User: What surface does this nanobody cover on its target, a DUF2203 domain-containing protein from a Chloroflexota bacterium?

Target sequence: MPQFTRAEAEALLPRVRPLLEDLKRRKATYDARPSPPVASEIEALLRELAELRVEVKDLDSGLIDFRTQRSGEEVYLCWRLGEGDRIAWWHTLEGGFAARRPLVEN

Starting nanobody: QVQLQESGGGLVQPGGSLRLSCAASGSISGSDSVGWYRQAPGKQREPVAISFTESITLYAEPVKGRFTISRDNAQNKVYLQMNSLKPEDTAVYYCWLRPGGPADASWGQGTQVTVSS

The predicted pose of the binder on its target:
């Protein structure tokens, strides 16, 4: 399964950020006035992010995960809108946002 | 092409519950979109609940809070729990799966749900 280095994931953030901001706006529109056209727009954005191998976990906050490897195990690099240009967090595949841990300098 | 087969439909009184099941002939991945559509007599087929990924789900407004879609990827199944059923929920319900790649969506044969006194 393709995995990201931290640097590769960070390099995608300029492309990913506007897609997540658009997703957040579309989700807010859908919550205020649900409609099939807005659902289709959300699907298209999710498919575009999936083609970049970005796993979206929450539309409202713009929470995403990137698959990576840490000490021989597959884990997630974790990032959310508002967290700047660096990815500072990771968690296990079975954990989630609540279980994320800081990436310490190695 | 994945084949889909629905079950669990039937006749139920208003306020009642049903659980629809959909068995897929192949694997369902976490990146596949799965969902339920319905078609009432004389109307177009409309989305009811769509799980775009295991983490992202949208419901049609009339069913929010009453219906819950879920998936069991280990058993290749998709479910629709329908609570507080109303006569306007009467329709044929179709299971739907759209693979994460360029492949076309697959549809089930449909299962009739009738909500009547």
């Amino acid at each position: 399964m393709p995995q990201f280095t931290r640097a590769e994931a960070e390099a995608l953030l300029p492309r990913v950020r506007p897609l997540l901001e658009d997703l957040k706006r579309r989700k807010a529109t859908y919550d205020a006035r649900p409609s099939p056209p807005v659902a289709s727009e959300i699907e298209a954005l999710l498919r575009e992010l999936a083609e970049l191998r970005v796993e979206v976990k929450d539309l409202d906050s713009g929470l995403i995960d990137f698959r990576t490897q840490r000490s021989g195990e597959e884990v997630y690099l974790c990032w959310r809108l508002g967290e700047g240009d660096r990815i500072a967090w990771w968690h296990t595949l079975e954990g989630g946002f609540a279980a994320r841990r800081p990436l310490v300098e190695n | 092409q994945v084949q889909l087969q629905e079950s669990g439909g039937g006749l139920v009184q208003p306020g009642g519950s049903l659980r629809l099941s959909c068995a897929a002939s192949g694997s369902i991945s976490g990146s596949d979109s799965v969902g339920w559509y319905r078609q009432a007599p004389g109307k177009q087929r409309e989305p009811v609940a769509i799980s775009f990924t295991e983490s992202i789900t949208l419901y049609a407004e009339p069913v929010k809070g009453r219906f819950t879609i879920s998936r069991d990827n280990a058993q290749n199944k998709v479910y629709l729990q329908m609570n507080s059923l109303k006569p306007e929920d009467t329709a044929v319900y179709y299971c739907w799966l759209r693979p994460g790649g360029p492949a076309d969506a697959s549809w089930g044969q449909g299962t009739q749900v009738t909500v009547s006194s």

Expert: The site spans helical target residues from K27 to R47, including the loop at P34 and S35, and a strand from E55 to D58, followed by L59. It mixes hydrophobic and charged side chains. Numbering runs sequentially along each chain, without an antibody scheme. The structures are models, so every effect on binding is a prediction rather than a measurement.

User: Does L58M, in the binder's CDR2, reduce binding to the target?

Expert: Yes, it is predicted to reduce it. L58 rests against target K27 and Y30, whereas the methionine mutant has no reliable placement. Methionine is also hydrophobic, so leucine's branched shape may matter.

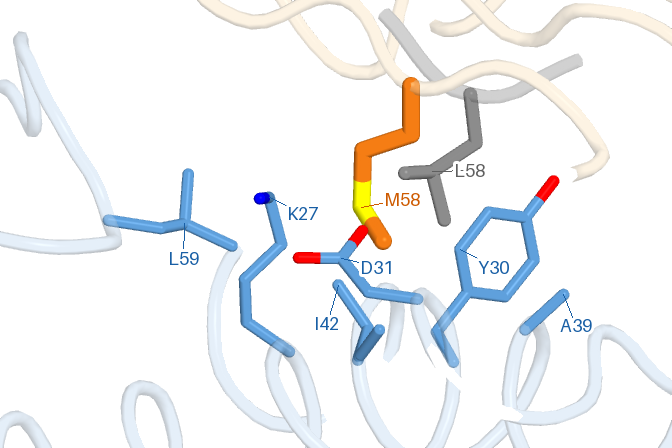
L58M near target K27, Y30 and L59, with the old side chain gray, the new one orange and target residues blue. Dashes in these pictures mark polar contacts in a single prediction; the text goes by what most predictions agree on, which may be fewer bonds.

User: Does I56N, also in CDR2, impair binding?

Expert: Yes, predicted binding is impaired. Binder I56 nestles among target L46, V56, K57 and L59, and with asparagine the docking becomes uncertain. A polar amide is probably a poor match for this largely hydrophobic patch.

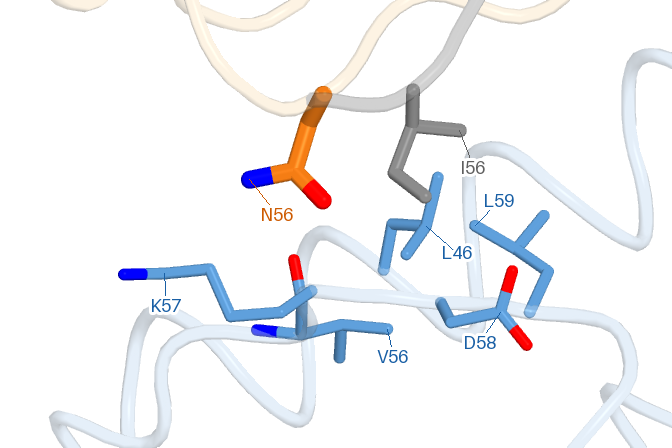
I56N beside target L46, V56, K57 and L59.

User: Does the CDR3 mutant R98K retain less affinity than the working design?

Expert: Yes, it is expected to retain less. Binder R98 lies against target E43 and forms a salt bridge with it, despite the like charge of target R47 nearby. Lysine keeps the charge but yields no dependable complex, suggesting that arginine's reach or broad guanidinium group counts.

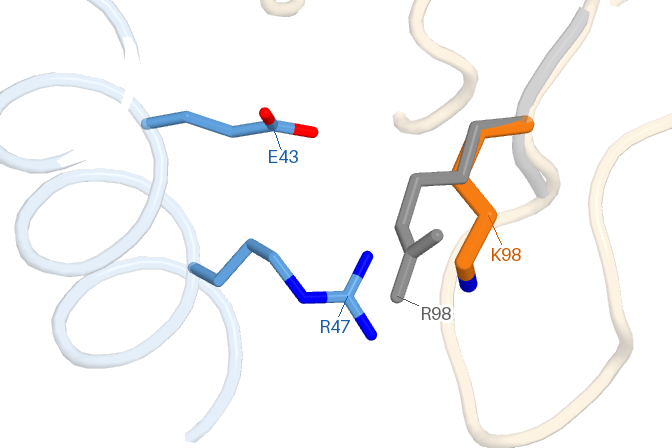
R98K, laid onto the earlier design's pose, with target E43 and R47.

User: Is it true that L58Y would leave binding unaffected?

Expert: No, predicted binding drops sharply. Leucine's fit against target K27 and Y30 gives way to an uncertain arrangement, perhaps because a rigid aromatic ring needs too much room.

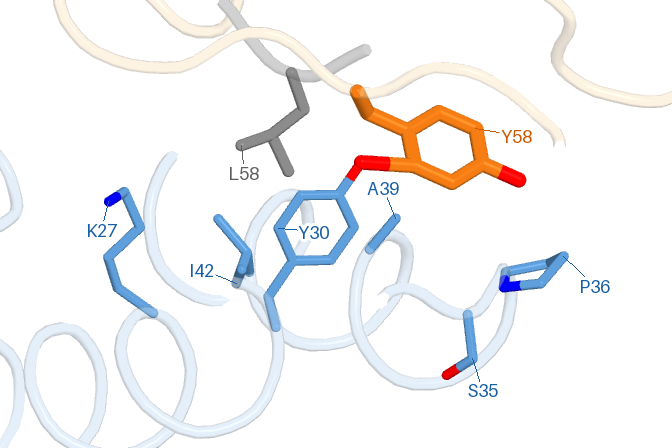
L58Y with target K27, Y30, P36 and I42.

User: True or false: the CDR2 mutant F52T binds less tightly than the working design.

Expert: True, it is predicted to bind far less tightly. Binder F52 covers target E43 and L46, while the threonine mutant cannot be placed with confidence. A small polar side chain likely offers this helix too little hydrophobic surface.

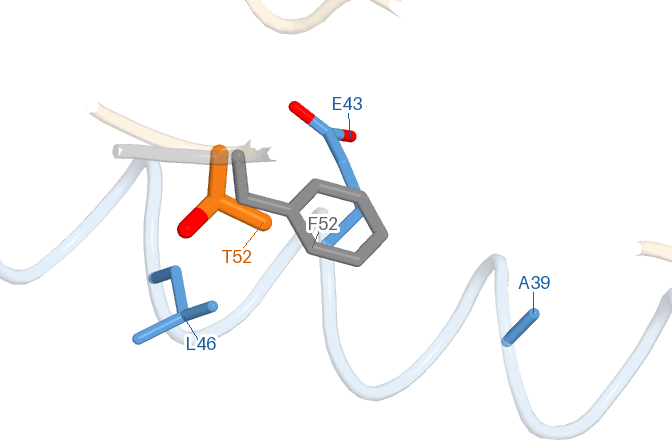
F52T facing target A39, E43 and L46.

User: Is P99R, in CDR3, a stronger binder than the working design?

Expert: Yes, stronger in the prediction, and P99R enters the working design. The backbone of binder P99 hydrogen-bonds to target R47, which the new arginine only grazes. New contacts arise in the binder's framework: A60 meets target P34, and K64 forms a salt bridge with target D31, though it also nears the like-charged target K27. Removing proline may let the binder settle differently.

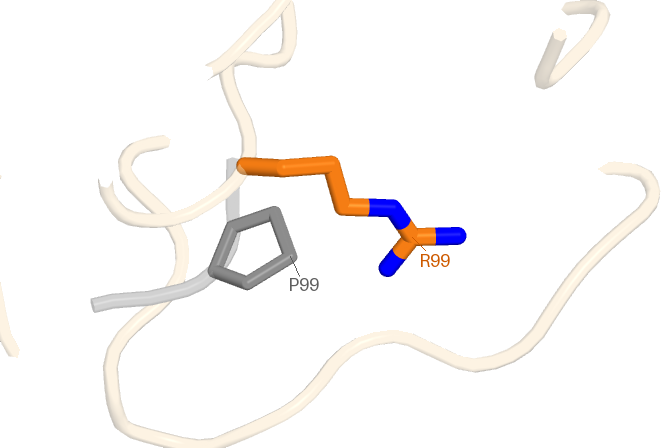
P99R, with no target residue close enough to be drawn.

User: Does L58W reduce binding?

Expert: Yes, the predicted reduction is large. Leucine sits against target K27 and Y30, but tryptophan leaves the binder's position unresolved. As with tyrosine, the ring may be too bulky.

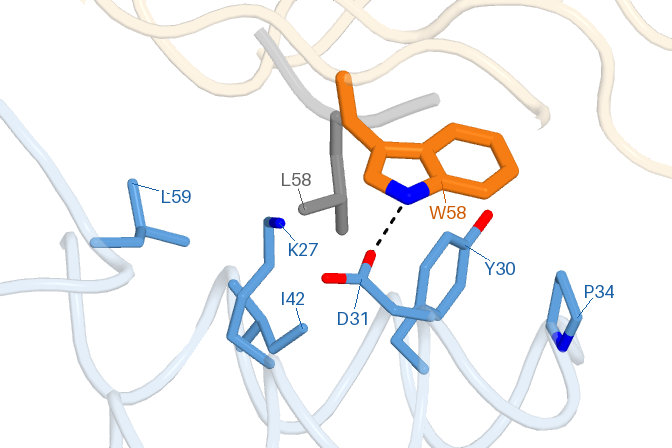
L58W among target K27, Y30, P34 and L59.

User: Does S33D, in CDR1, impair binding?

Expert: Yes, modelled binding is severely impaired. Binder S33 hydrogen-bonds to target E43, and the aspartate mutant has no trustworthy docking. Putting one carboxylate beside another plausibly turns that attraction into repulsion.

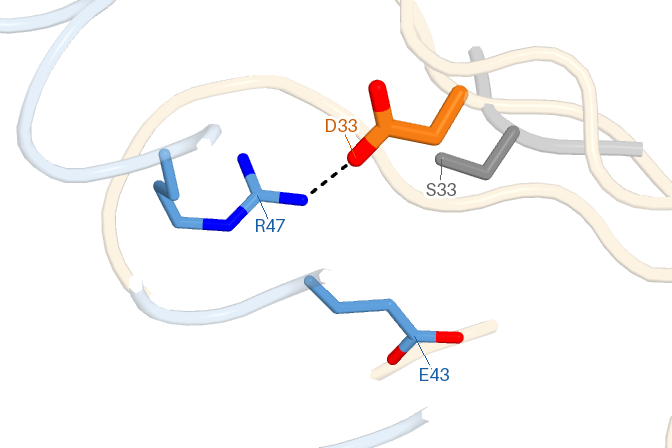
S33D near target E43 and R47.

User: Does the CDR2 mutant S55D retain less affinity than the working design?

Expert: No, it is predicted to hold more, so S55D joins P99R. Binder S55 only brushes target V56 and K57, whereas aspartate presses against K57 and forms a salt bridge with it. Binder L58 also gains contact with target L59. The charge pairing seems to outweigh having the acidic target E55 nearby.

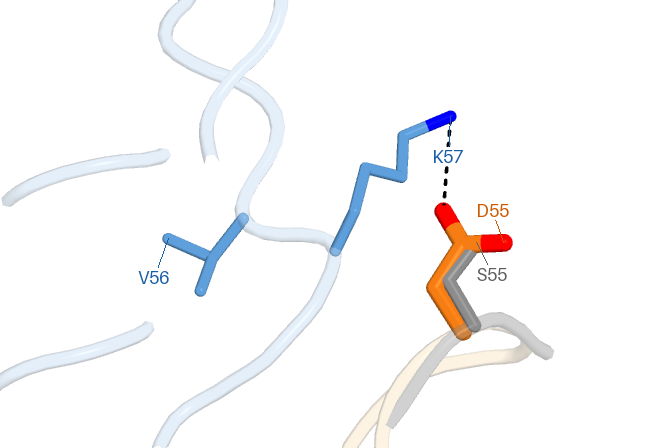
S55D alongside target V56 and K57.

User: Would F52V leave binding unaffected?

Expert: No, binding is expected to drop. Binder F52 now spans target A39, I42, E43 and L46, and valine reaches only the last two. Binder L58 picks up A39 and I42, but in the framework Y37 loses target P36, and P47 loses target Y30 and P34. The smaller side chain appears to shift the interface at a net cost.

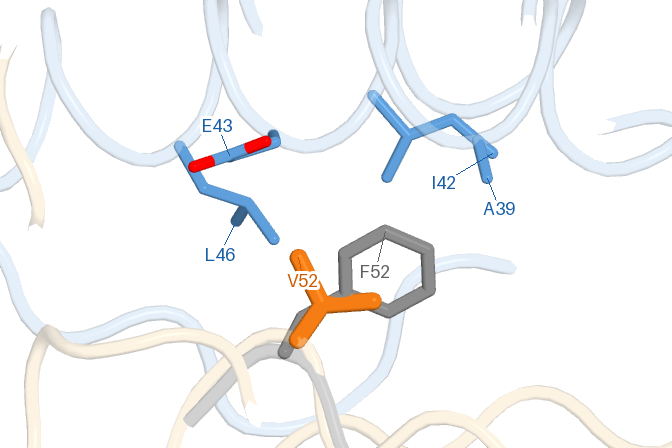
F52V against target A39, I42, E43 and L46.

User: True or false: L58Y, made on the P99R+S55D background, binds less tightly than the working design.

Expert: True, far less tightly by prediction. Leucine here contacts target K27, Y30 and L59, and tyrosine again leaves the complex ill-defined. The accepted replacements do not seem to make room for a ring.

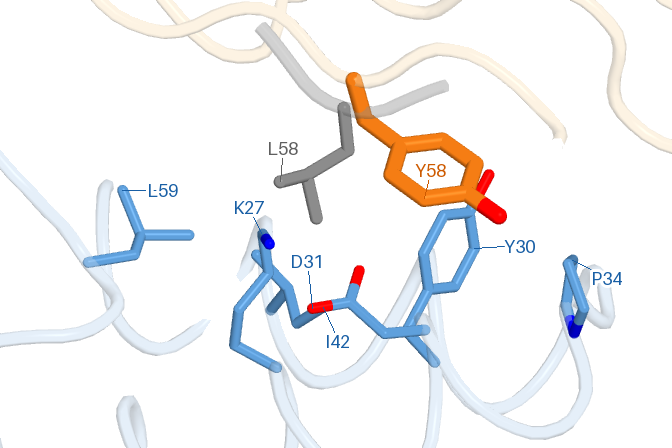
L58Y surrounded by target K27, Y30, I42 and L59.

User: Is F52H a stronger binder than the working design?

Expert: No, it is predicted to be much weaker. Phenylalanine covers target A39, I42, E43 and L46, while histidine gives no convincing placement. Both polar replacements here cost more than valine does, each against its own working design, which suggests that hydrophobicity matters more than simply having a ring.

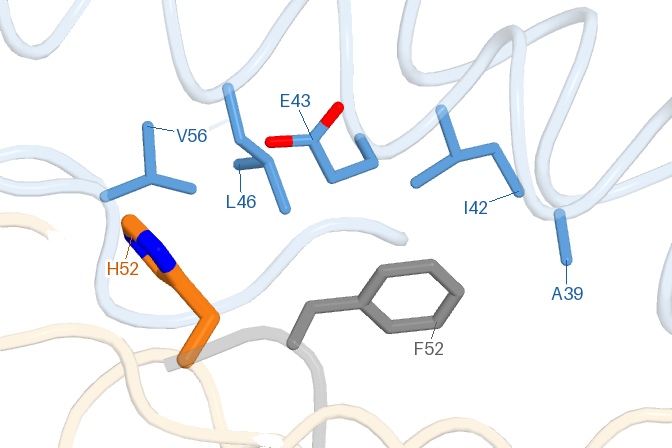
F52H near target A39, I42, E43 and L46.

User: Does R98Y reduce binding?

Expert: Yes, it lowers predicted binding. Tyrosine still leans on target E43 but cannot form arginine's salt bridge. Together with the lysine result, this suggests that neither contact nor charge alone matches what arginine supplies.

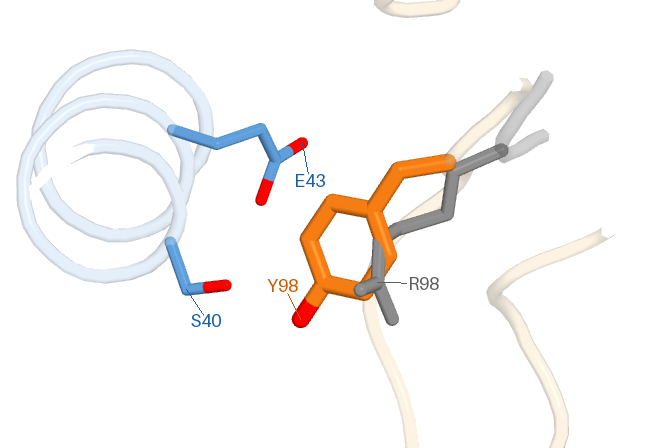
R98Y beside target S40 and E43.

User: Does S33R impair binding?

Expert: Yes, heavily, according to the prediction. Serine at this stage only skims target E43. Arginine lies against it, adds a salt bridge and hydrogen-bonds to the backbone of target A39. However, three contacts disappear: binder Y37 with target P36, binder L58 with target L59, and the close packing of binder R98 on E43. The long side chain may win its own contacts by displacing more useful ones.

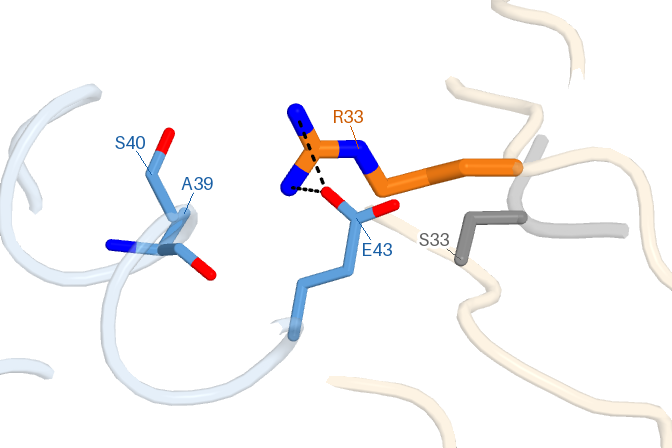
S33R with target A39, S40 and E43.

User: Does the CDR3 mutant P102A retain less affinity than the working design?

Expert: No, its computed affinity is higher, and P102A is carried forward. Neither proline nor alanine touches the target consistently, so contacts do not explain the gain. A change in loop flexibility is one possibility.

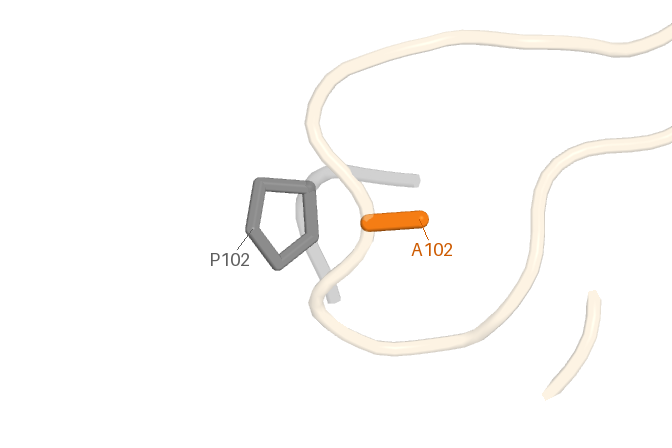
P102A, with no target residue near enough to be shown.

User: Is it true that L58V would leave binding unaffected?

Expert: No, predicted binding falls steeply. Valine keeps target K27 and Y30 but loses target L59, and binder W96 loses its contact with target E43. Being one carbon shorter, valine probably underfills the space.

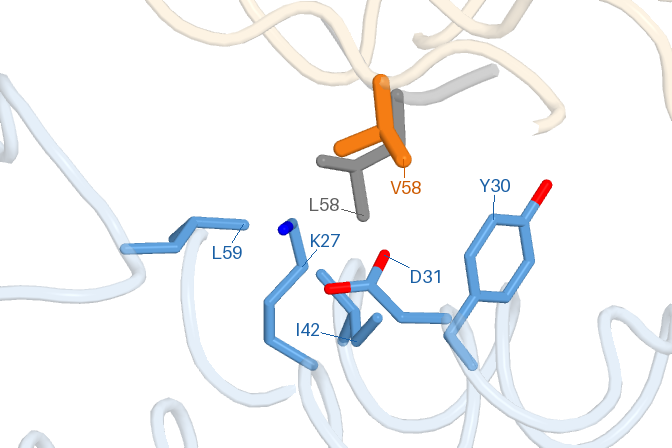
L58V near target K27, Y30 and L59.

User: Which design comes out best overall?

Expert: It is S55D+P99R+P102A, which is predicted to bind far better than the starting nanobody and has a confidently modelled interface.

Final sequence: QVQLQESGGGLVQPGGSLRLSCAASGSISGSDSVGWYRQAPGKQREPVAISFTEDITLYAEPVKGRFTISRDNAQNKVYLQMNSLKPEDTAVYYCWLRRGGAADASWGQGTQVTVSS

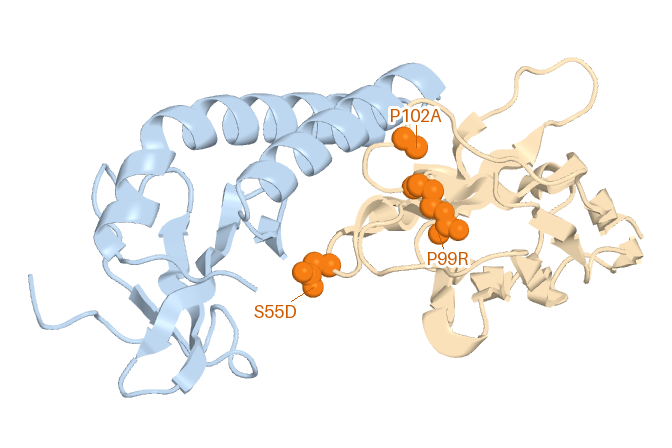
The whole final complex, with the target pale blue, the binder pale orange and the side chains that differ from the start as orange spheres.

User: What does this target want from a binder?

Expert: The predictions favor a closely fitted hydrophobic core from CDR2. Binder position 52 suits a large nonpolar ring, phenylalanine, over target A39, I42, E43 and L46. Position 56 suits hydrophobic isoleucine against target L46, V56, K57 and L59. At position 58, facing target K27, Y30 and L59, leucine beats every shorter, longer or aromatic replacement tried.

Around that core, they favor aspartate at binder position 55 for target K57, arginine at 98 for target E43, and a small neutral serine at 33. In CDR3, R99 and A102 do better than the prolines, probably indirectly. Binder W96 also meets target E43, while framework Y37, P47 and A60 cover the target's P34 to P36 stretch and K64 pairs with target D31, though no mutant tests these positions directly.

The predictions argue against polar side chains at binder positions 52 and 56, shrinking 52, resizing 58, giving up arginine at 98, and placing aspartate or arginine at 33, where even a new salt bridge comes with a net loss.